# Fitting a minibinder to a bacterial redox protein

The starting design is a 76-residue minibinder with two helices and a short tail, lying against a mostly helical surface of a putative redox protein from bacteria.

Target sequence: MKTSIETRWQEKMAFISQVGKNSVVTDAPLEFGGEERGASPKKLMMVALAGCTGVDVVEILKKMRVEIDDLLITIEAELTDEVPSVYSAMHIIYAFKGKELDRQKLERAVELSQEKYCSVSMMYKKIMDITWEVRYQEQVI

Starting design: GEEEIQKRLQESEEEFRELFMEGAQPEIEEVRKEAKKKGGSKKALKAAKKIVKAIEKRVVKDAEEMAETFVLEKDW

Modelled complex:
């Protein structure tokens, strides 16, 4: 099965990509002649990882009937000293906020995403180290 | 092949079923508590059993849907 996107030049270093019914704008950093009209292209790899696993986790938790007030996913990446510099590792931090958080079920949902279902993580694991941790912020009523 | 995909689909469905059934236990227990709180009559307990069966059917359907989506159709 094949899939495709189209990316069109928007002058200077900016490009707009059509992704289904949505668009994503990329641009270079200011020090490289860009105008920051959109995200730096290499960092979209981190966005793809966070978005993919985030949907997994939220969908699993919904079906488990686990309530949360918020989920923040932070990606911390390591870069090589090579030219071009590439990501050698990414660490995923899932920060859950809520009342009486069910920690075991939250960790189970994350584990399922990272070990079995997150296709971005599966692809990245072939070329870099992927690790994760879960954090909790219990809110008192 | 096709046999490998069917095996993965069945394994995923069973895993999600166990997970979602565990997640539904508080809801099931609340239904049973409410029936006892209303006197625990034969009629109240029978109605609660019907609701619990509906919840369990939902869990099975959700697990089948999740497995099909995550194994076969996932595009995120």
């Amino acid at each position: 099965m094949k899939t495709s996107i189209e990316t069109r030049w928007q002058e200077k270093m900016a490009f707009i990509s059509q992704v289904g019914k949505n668009s994503v704008v990329t641009d270079a950093p200011l020090e490289f002649g860009g105008e920051e009209r959109g995200a730096s292209p290499k960092k979209l790899m981190m966005v793809a990882l966070a978005g993919c696993t985030g949907v997994d986790v939220v969908e699993i938790l919904k079906k488990m009937r686990v309530e949360i007030d918020d989920l923040l996913i932070t990606i911390e990446a390591e870069l090589t000293d090579e030219v071009p510099s590439v990501y050698s590792a990414m660490h995923i931090i899932y920060a859950f906020k809520g009342k009486e958080l069910d920690r075991q079920k939250l960790e189970r949902a994350v584990e399922l995403s990272q070990e079995k279902y997150c296709s971005v993580s599966m692809m990245y694991k072939k070329i870099m180290d992927i690790t994760w941790e879960v954090r909790y912020q219990e809110q008192v009523i | 092949g096709e046999e490998e995909i069917q095996k993965r689909l069945q394994e995923s469905e069973e895993e999600f079923r166990e997970l979602f059934m565990e997640g539904a236990q508080p809801e099931i227990e609340e239904v049973r508590k409410e029936a006892k709180k209303k006197g625990g009559s034969k009629k109240a307990l029978k109605a609660a059993k019907k609701i619990v069966k509906a919840i369990e059917k939902r869990v099975v359907k959700d697990a089948e849907e999740m497995a099909e989506t995550f194994v076969l159709e996932k595009d995120w």

On the binder's first helix, F16, L19 and F20 cover a patch formed by target I60, K63, M64 and Y117, while binder E15 pairs with target R108 and K116. The second helix sets M66 and F70 against the target's stretch from D56 to K63. In the tail, K74 pairs with target D56, and W76 rests on target C52 and V55.

Every structure and binding outcome here comes from computation, not from experiment. Changes always refer to the binder, and each mutant is compared with the working design, the best one so far.

## The first helix and its neighbours

Does E22W improve binding to the target?

Prediction: Yes. The glutamate only grazes target K105, whereas tryptophan lies against target M64, Q104, K105 and R108. Its broad ring probably suits the methionine and the hydrocarbon stems of the polar side chains. E22W joins the working design.

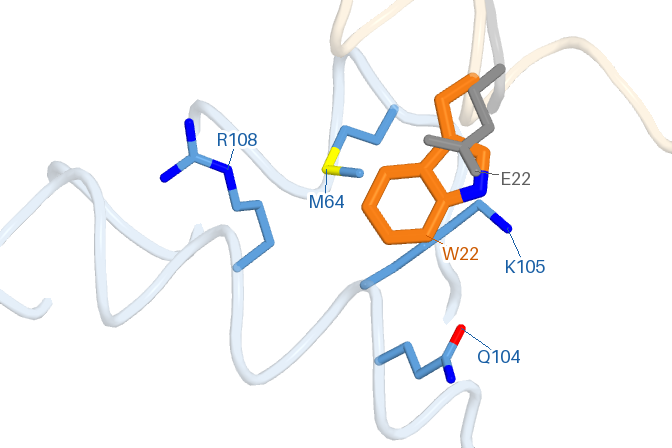
E22W, with the old side chain gray, the new one orange, and target M64, Q104, K105 and R108 blue. Dashes in these pictures mark polar contacts in a single prediction; the text goes by what most predictions agree on, which may be fewer bonds.

Could R8E+W22E+A47K cost the binder some of its grip?

Prediction: Yes, the grip loosens. Binder E8 gains a salt bridge to target K116, and position 47 stays out of contact. Position 22 keeps only target K105, suggesting that the new charge pair cannot make up for the missing ring.

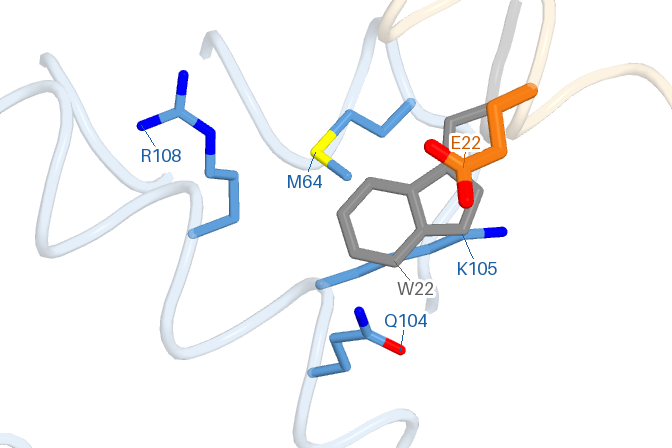
W22E beside target M64, Q104, K105 and R108.

Does W22Y+M66E+K74F show enhanced affinity over the working design?

Prediction: No, greatly diminished. The mutant has no reliable placement, so only the old contacts offer clues. M66E would put an acid near target E59, and K74F removes the charge that pairs with target D56. Neither can be blamed separately from the smaller ring at 22.

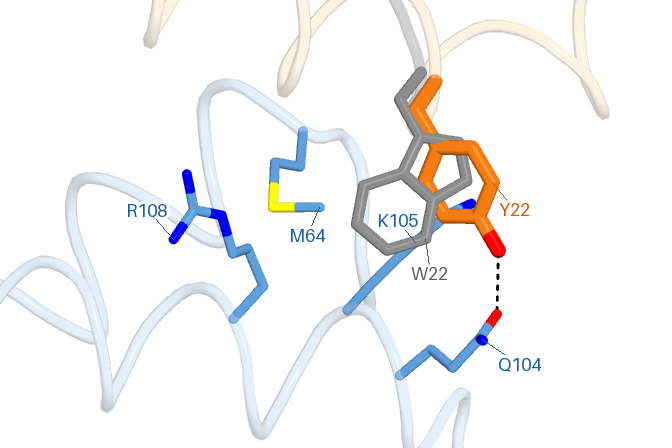
W22Y beside target M64, Q104, K105 and R108.

Is it correct to say that F20Y outperforms the working design?

Prediction: No, performance is on par. Both rings sit against target K63 and M64, and tyrosine adds a hydrogen bond to the backbone of target I60. That bond may only repay the cost of taking the hydroxyl out of water. The binder keeps F20.

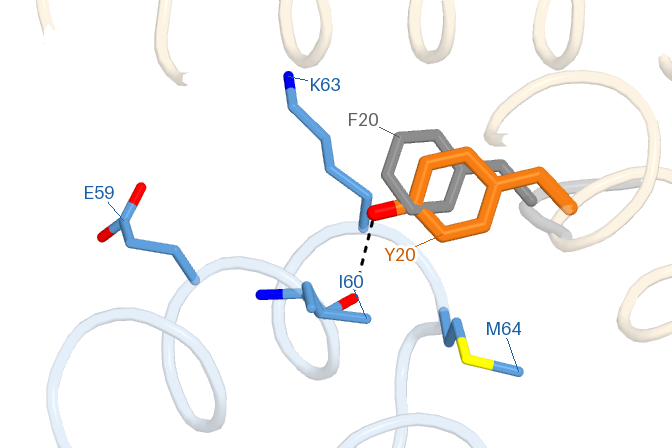
F20Y among target E59, I60, K63 and M64.

How does F20E+M66H+W76S affect the thermodynamic favourability of binding?

Prediction: It goes down sharply, and no dependable binding arrangement emerges. Three hydrophobic side chains that covered target residues including V55, K63 and M64 become polar together, which plausibly strips away too much packing.

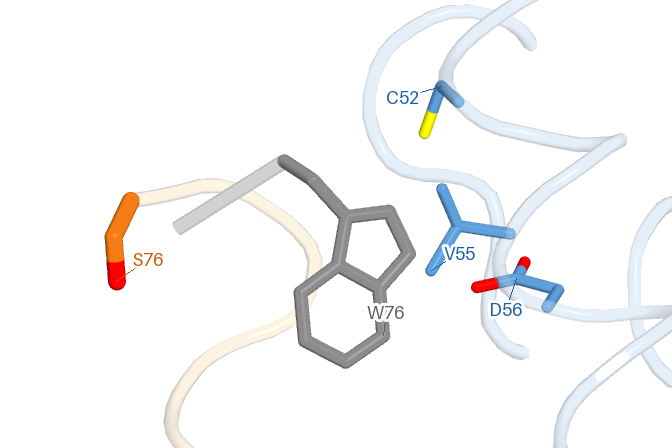
W76S near target C52, V55 and D56, with the mutant overlaid on the earlier design's pose.

Could you say whether G23Y is a favourable change?

Prediction: It is strongly unfavourable. The binder's glycine lightly brushes target M64 and K105, and with tyrosine the complex cannot be placed with confidence. A likely explanation is that the helix passes too close to the target to admit a ring.

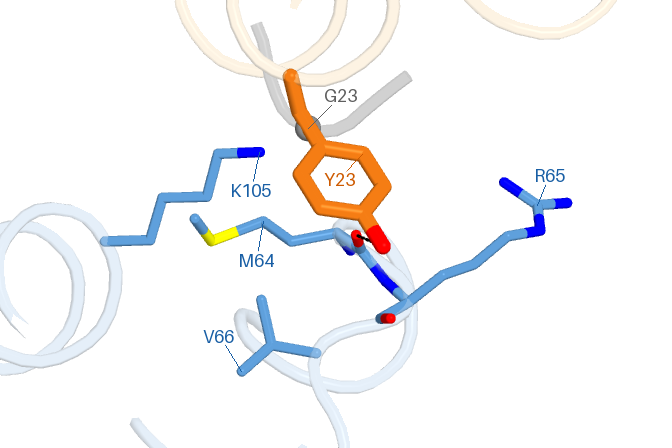
G23Y beside target M64, R65, V66 and K105.

Does L19E improve binding?

Prediction: No, it makes binding worse. Glutamate keeps the leucine's contacts with target R108 and L112 and adds a salt bridge to that arginine. However, binder positions 19 and 22 both lose target M64. Covering this methionine seems more valuable than the extra charge pair.

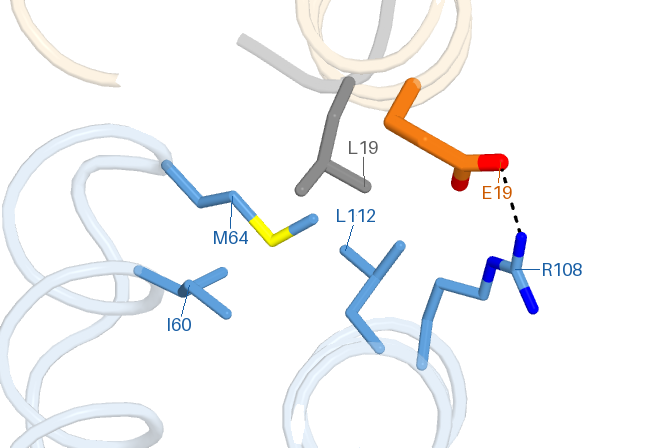
L19E among target I60, M64, R108 and L112.

## The second helix and the charged borders

Could F20Q+M66K+F70M weaken the binder's grip?

Prediction: Yes, severely, leaving no trustworthy picture of the complex. Two aromatic rings disappear from around target I60, and the new lysine would sit near target K63. Lost packing and charge repulsion may both contribute.

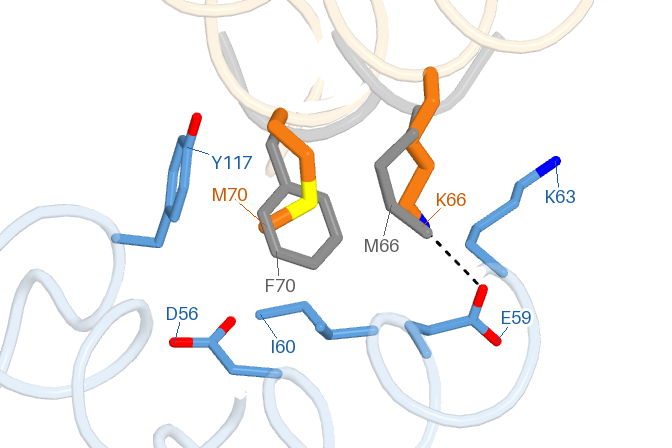
F70M and M66K beside target D56, E59, I60, K63 and Y117.

Does M21Q+E30R+F70W have higher affinity than the working design?

Prediction: Yes, affinity is enhanced. Binder positions 21 and 30 make no lasting target contact before or after. W70 keeps target D56, E59 and Y117, while binder M66 takes over contact with target I60. Binder E27 gains a salt bridge to target R65, though bridges to target K63 disappear. The larger ring may help, but its effect is not isolated. All three changes carry forward.

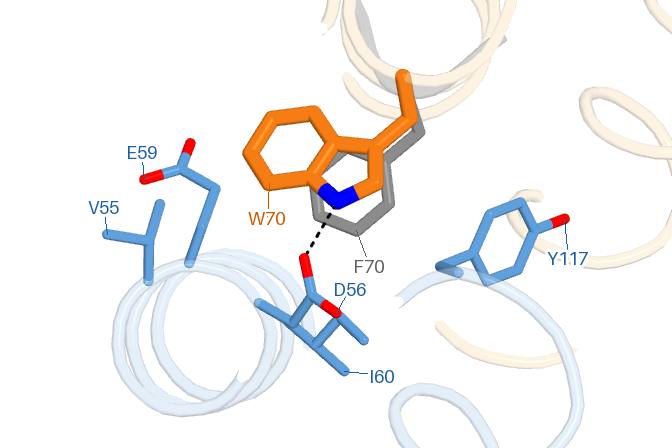
F70W beside target V55, D56, E59, I60 and Y117.

Is it fair to say that E15Q+G23E+D75T outperforms the working design?

Prediction: No, it underperforms badly, and its position on the target is uncertain. E15Q removes the charge paired with target R108 and K116, while G23E may crowd the spot beside target M64. Binder D75 has no stable contact to lose.

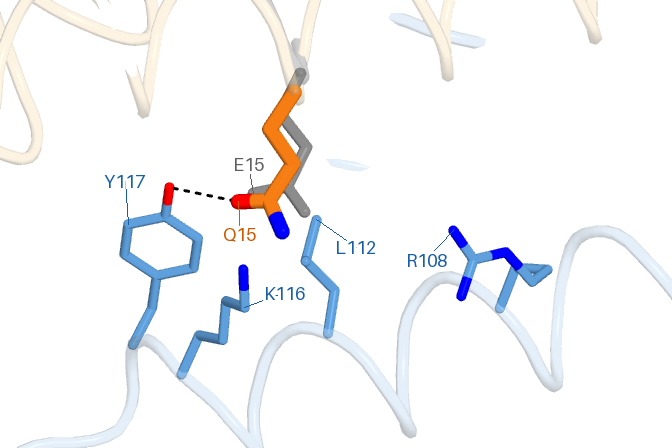
E15Q beside target R108, L112, K116 and Y117.

What does W22Q+G23F+M66R do to the favourability of binding?

Prediction: It falls steeply, with no convincing docked structure. The binder gives up its tryptophan at 22, adds bulk at 23, and swaps a methionine lying on target E59, I60 and K63 for a charged residue. Any of these could hurt.

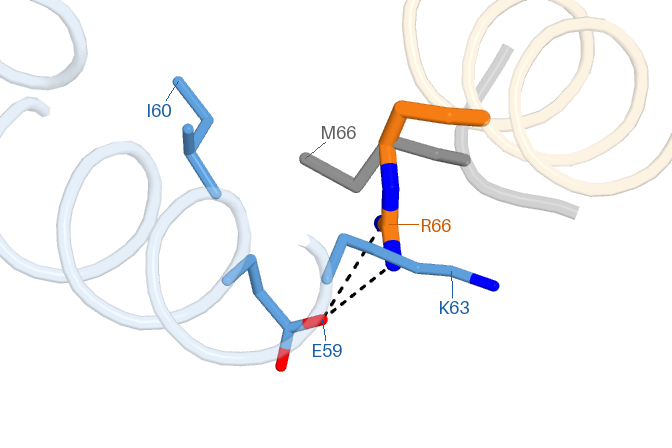
M66R beside target E59, I60 and K63.

## The tail and the surface around target Y117

Would you call R58L+W70Y+W76M favourable for binding?

Prediction: It is neutral, and the working design stays. Binder Y70 hydrogen-bonds to target D56 and still meets target Y117, but M76 loses the tryptophan's hold on target C52 and V55. Position 58 remains peripheral. Binder F16 and F20 gain target I60, while binder K74 loses its salt bridge, so gains and losses may cancel.

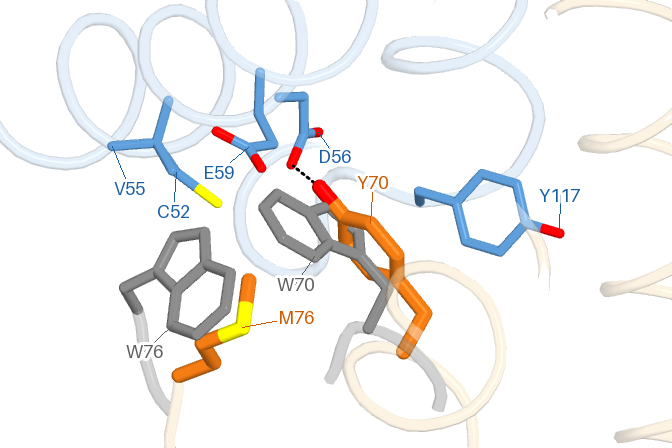
W70Y and W76M near target C52, V55, D56, E59 and Y117.

Does F16T+G23I+W76I improve binding?

Prediction: No, it makes binding far worse, and no reliable pose remains. The rings that met target Y117, C52 and V55 are gone. Since the previous mutant tolerates losing binder W76, the smaller residue at 16 or crowding at 23 seems the likelier cause.

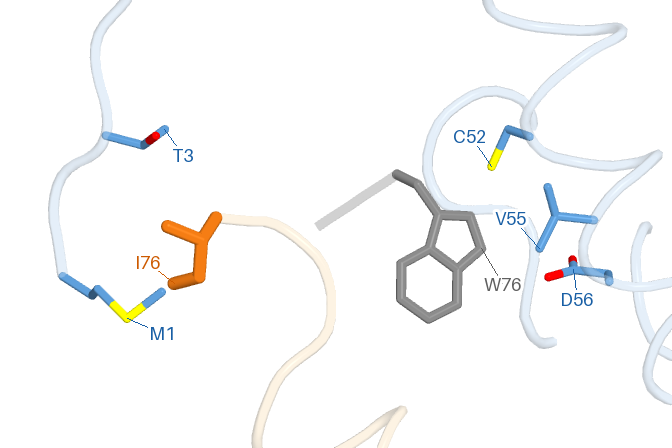
W76I near target M1, T3, C52, V55 and D56, with the mutant overlaid on the earlier design's pose.

Could S12A+R58Q+W70R cost the binder some grip?

Prediction: No, the grip tightens. Where tryptophan simply leaned on target D56 and E59, R70 forms salt bridges with both and still touches target Y117. A12 gives up a hydrogen bond to that tyrosine, and position 58 still only skims target R65. Binder F16 and F20 gain target I60, while binder K74 releases target D56. Matching the acidic patch plausibly helps, although the three changes are only tested together. All enter the working design.

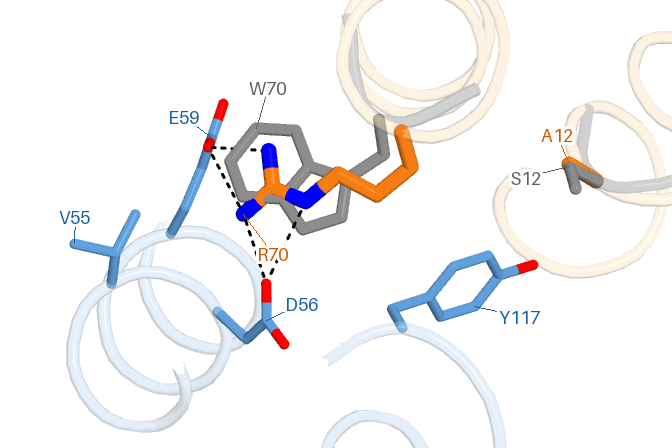
W70R and S12A near target V55, D56, E59 and Y117.

## Along the target from D56 to R65

Does I55Q show enhanced affinity over the working design?

Prediction: No, diminished. Isoleucine scarcely reaches target R65. Glutamine hydrogen-bonds to it, but binder E27 loses its salt bridge to the same arginine, apparently a poor exchange.

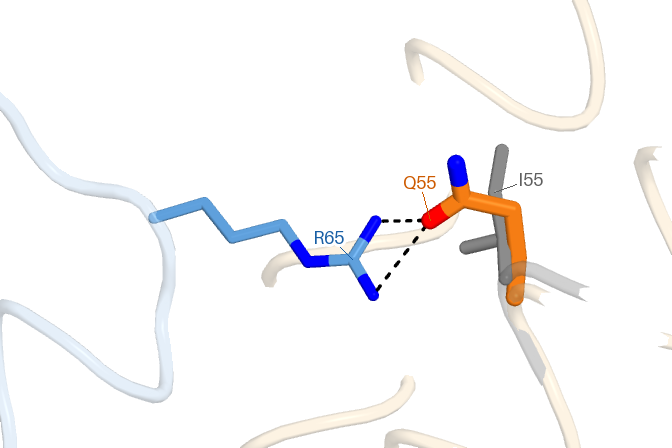
I55Q beside target R65.

Is it correct to say that L19D+M66W+K74M outperforms the working design?

Prediction: No, it falls far short. Binder W66 spreads onto target D56 and Y117, while position 74 loses target M1. Binder D19 pairs with target R108 but abandons target M64 and L112. The resemblance to L19E suggests that an acid at 19 is part of the problem.

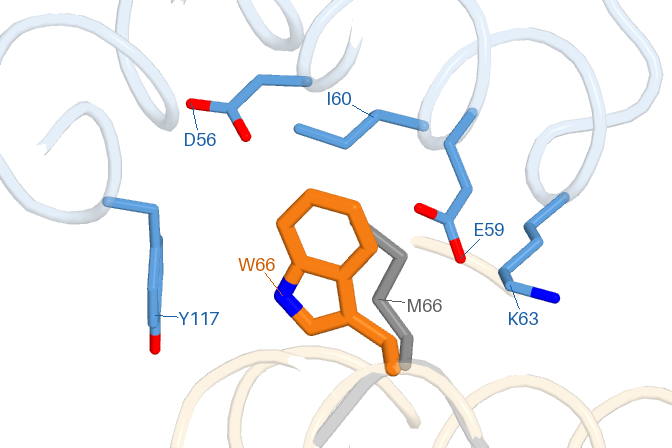
M66W among target D56, E59, I60, K63 and Y117.

## What this target wants

The best design carries S12A+M21Q+E22W+E30R+R58Q+F70R. It is predicted to bind far better than the start, with a confidently modelled interface.

Final design: GEEEIQKRLQEAEEEFRELFQWGAQPEIERVRKEAKKKGGSKKALKAAKKIVKAIEKQVVKDAEEMAETRVLEKDW

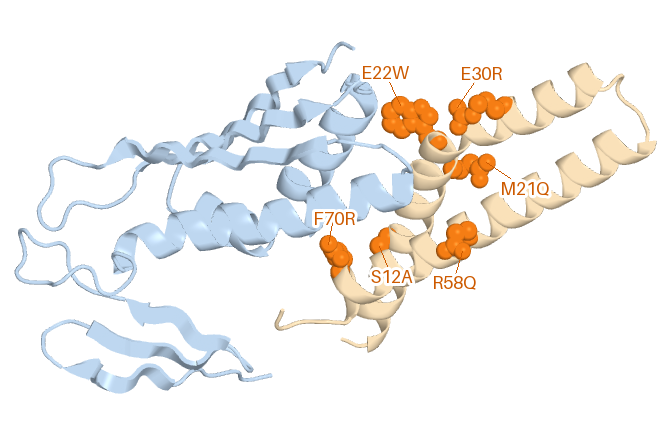
The final complex, with the target pale blue, the binder pale orange, and side chains that differ from the start as orange spheres.

The predictions favour a hydrophobic centre, with binder F16, L19, F20 and M66 covering target I60, M64, L112 and Y117. Tryptophan at 22 extends this surface and is the clearest individual gain. Tyrosine serves about as well as phenylalanine at 20.

Around that centre, the favoured design matches charges: binder E15 meets target R108 and K116, binder E27 meets target R65, and binder R70 meets target D56 and E59. Position 70 also accepts aromatic rings, and the tail's W76 appears replaceable in at least one combination.

The predictions also favour keeping glycine at 23, since every mutant that enlarges it fares far worse, though only tyrosine is tested alone. They argue against acids at 19, against making several central residues polar at once, and against adding a polar contact at the expense of existing packing or an established charge pair with target R65.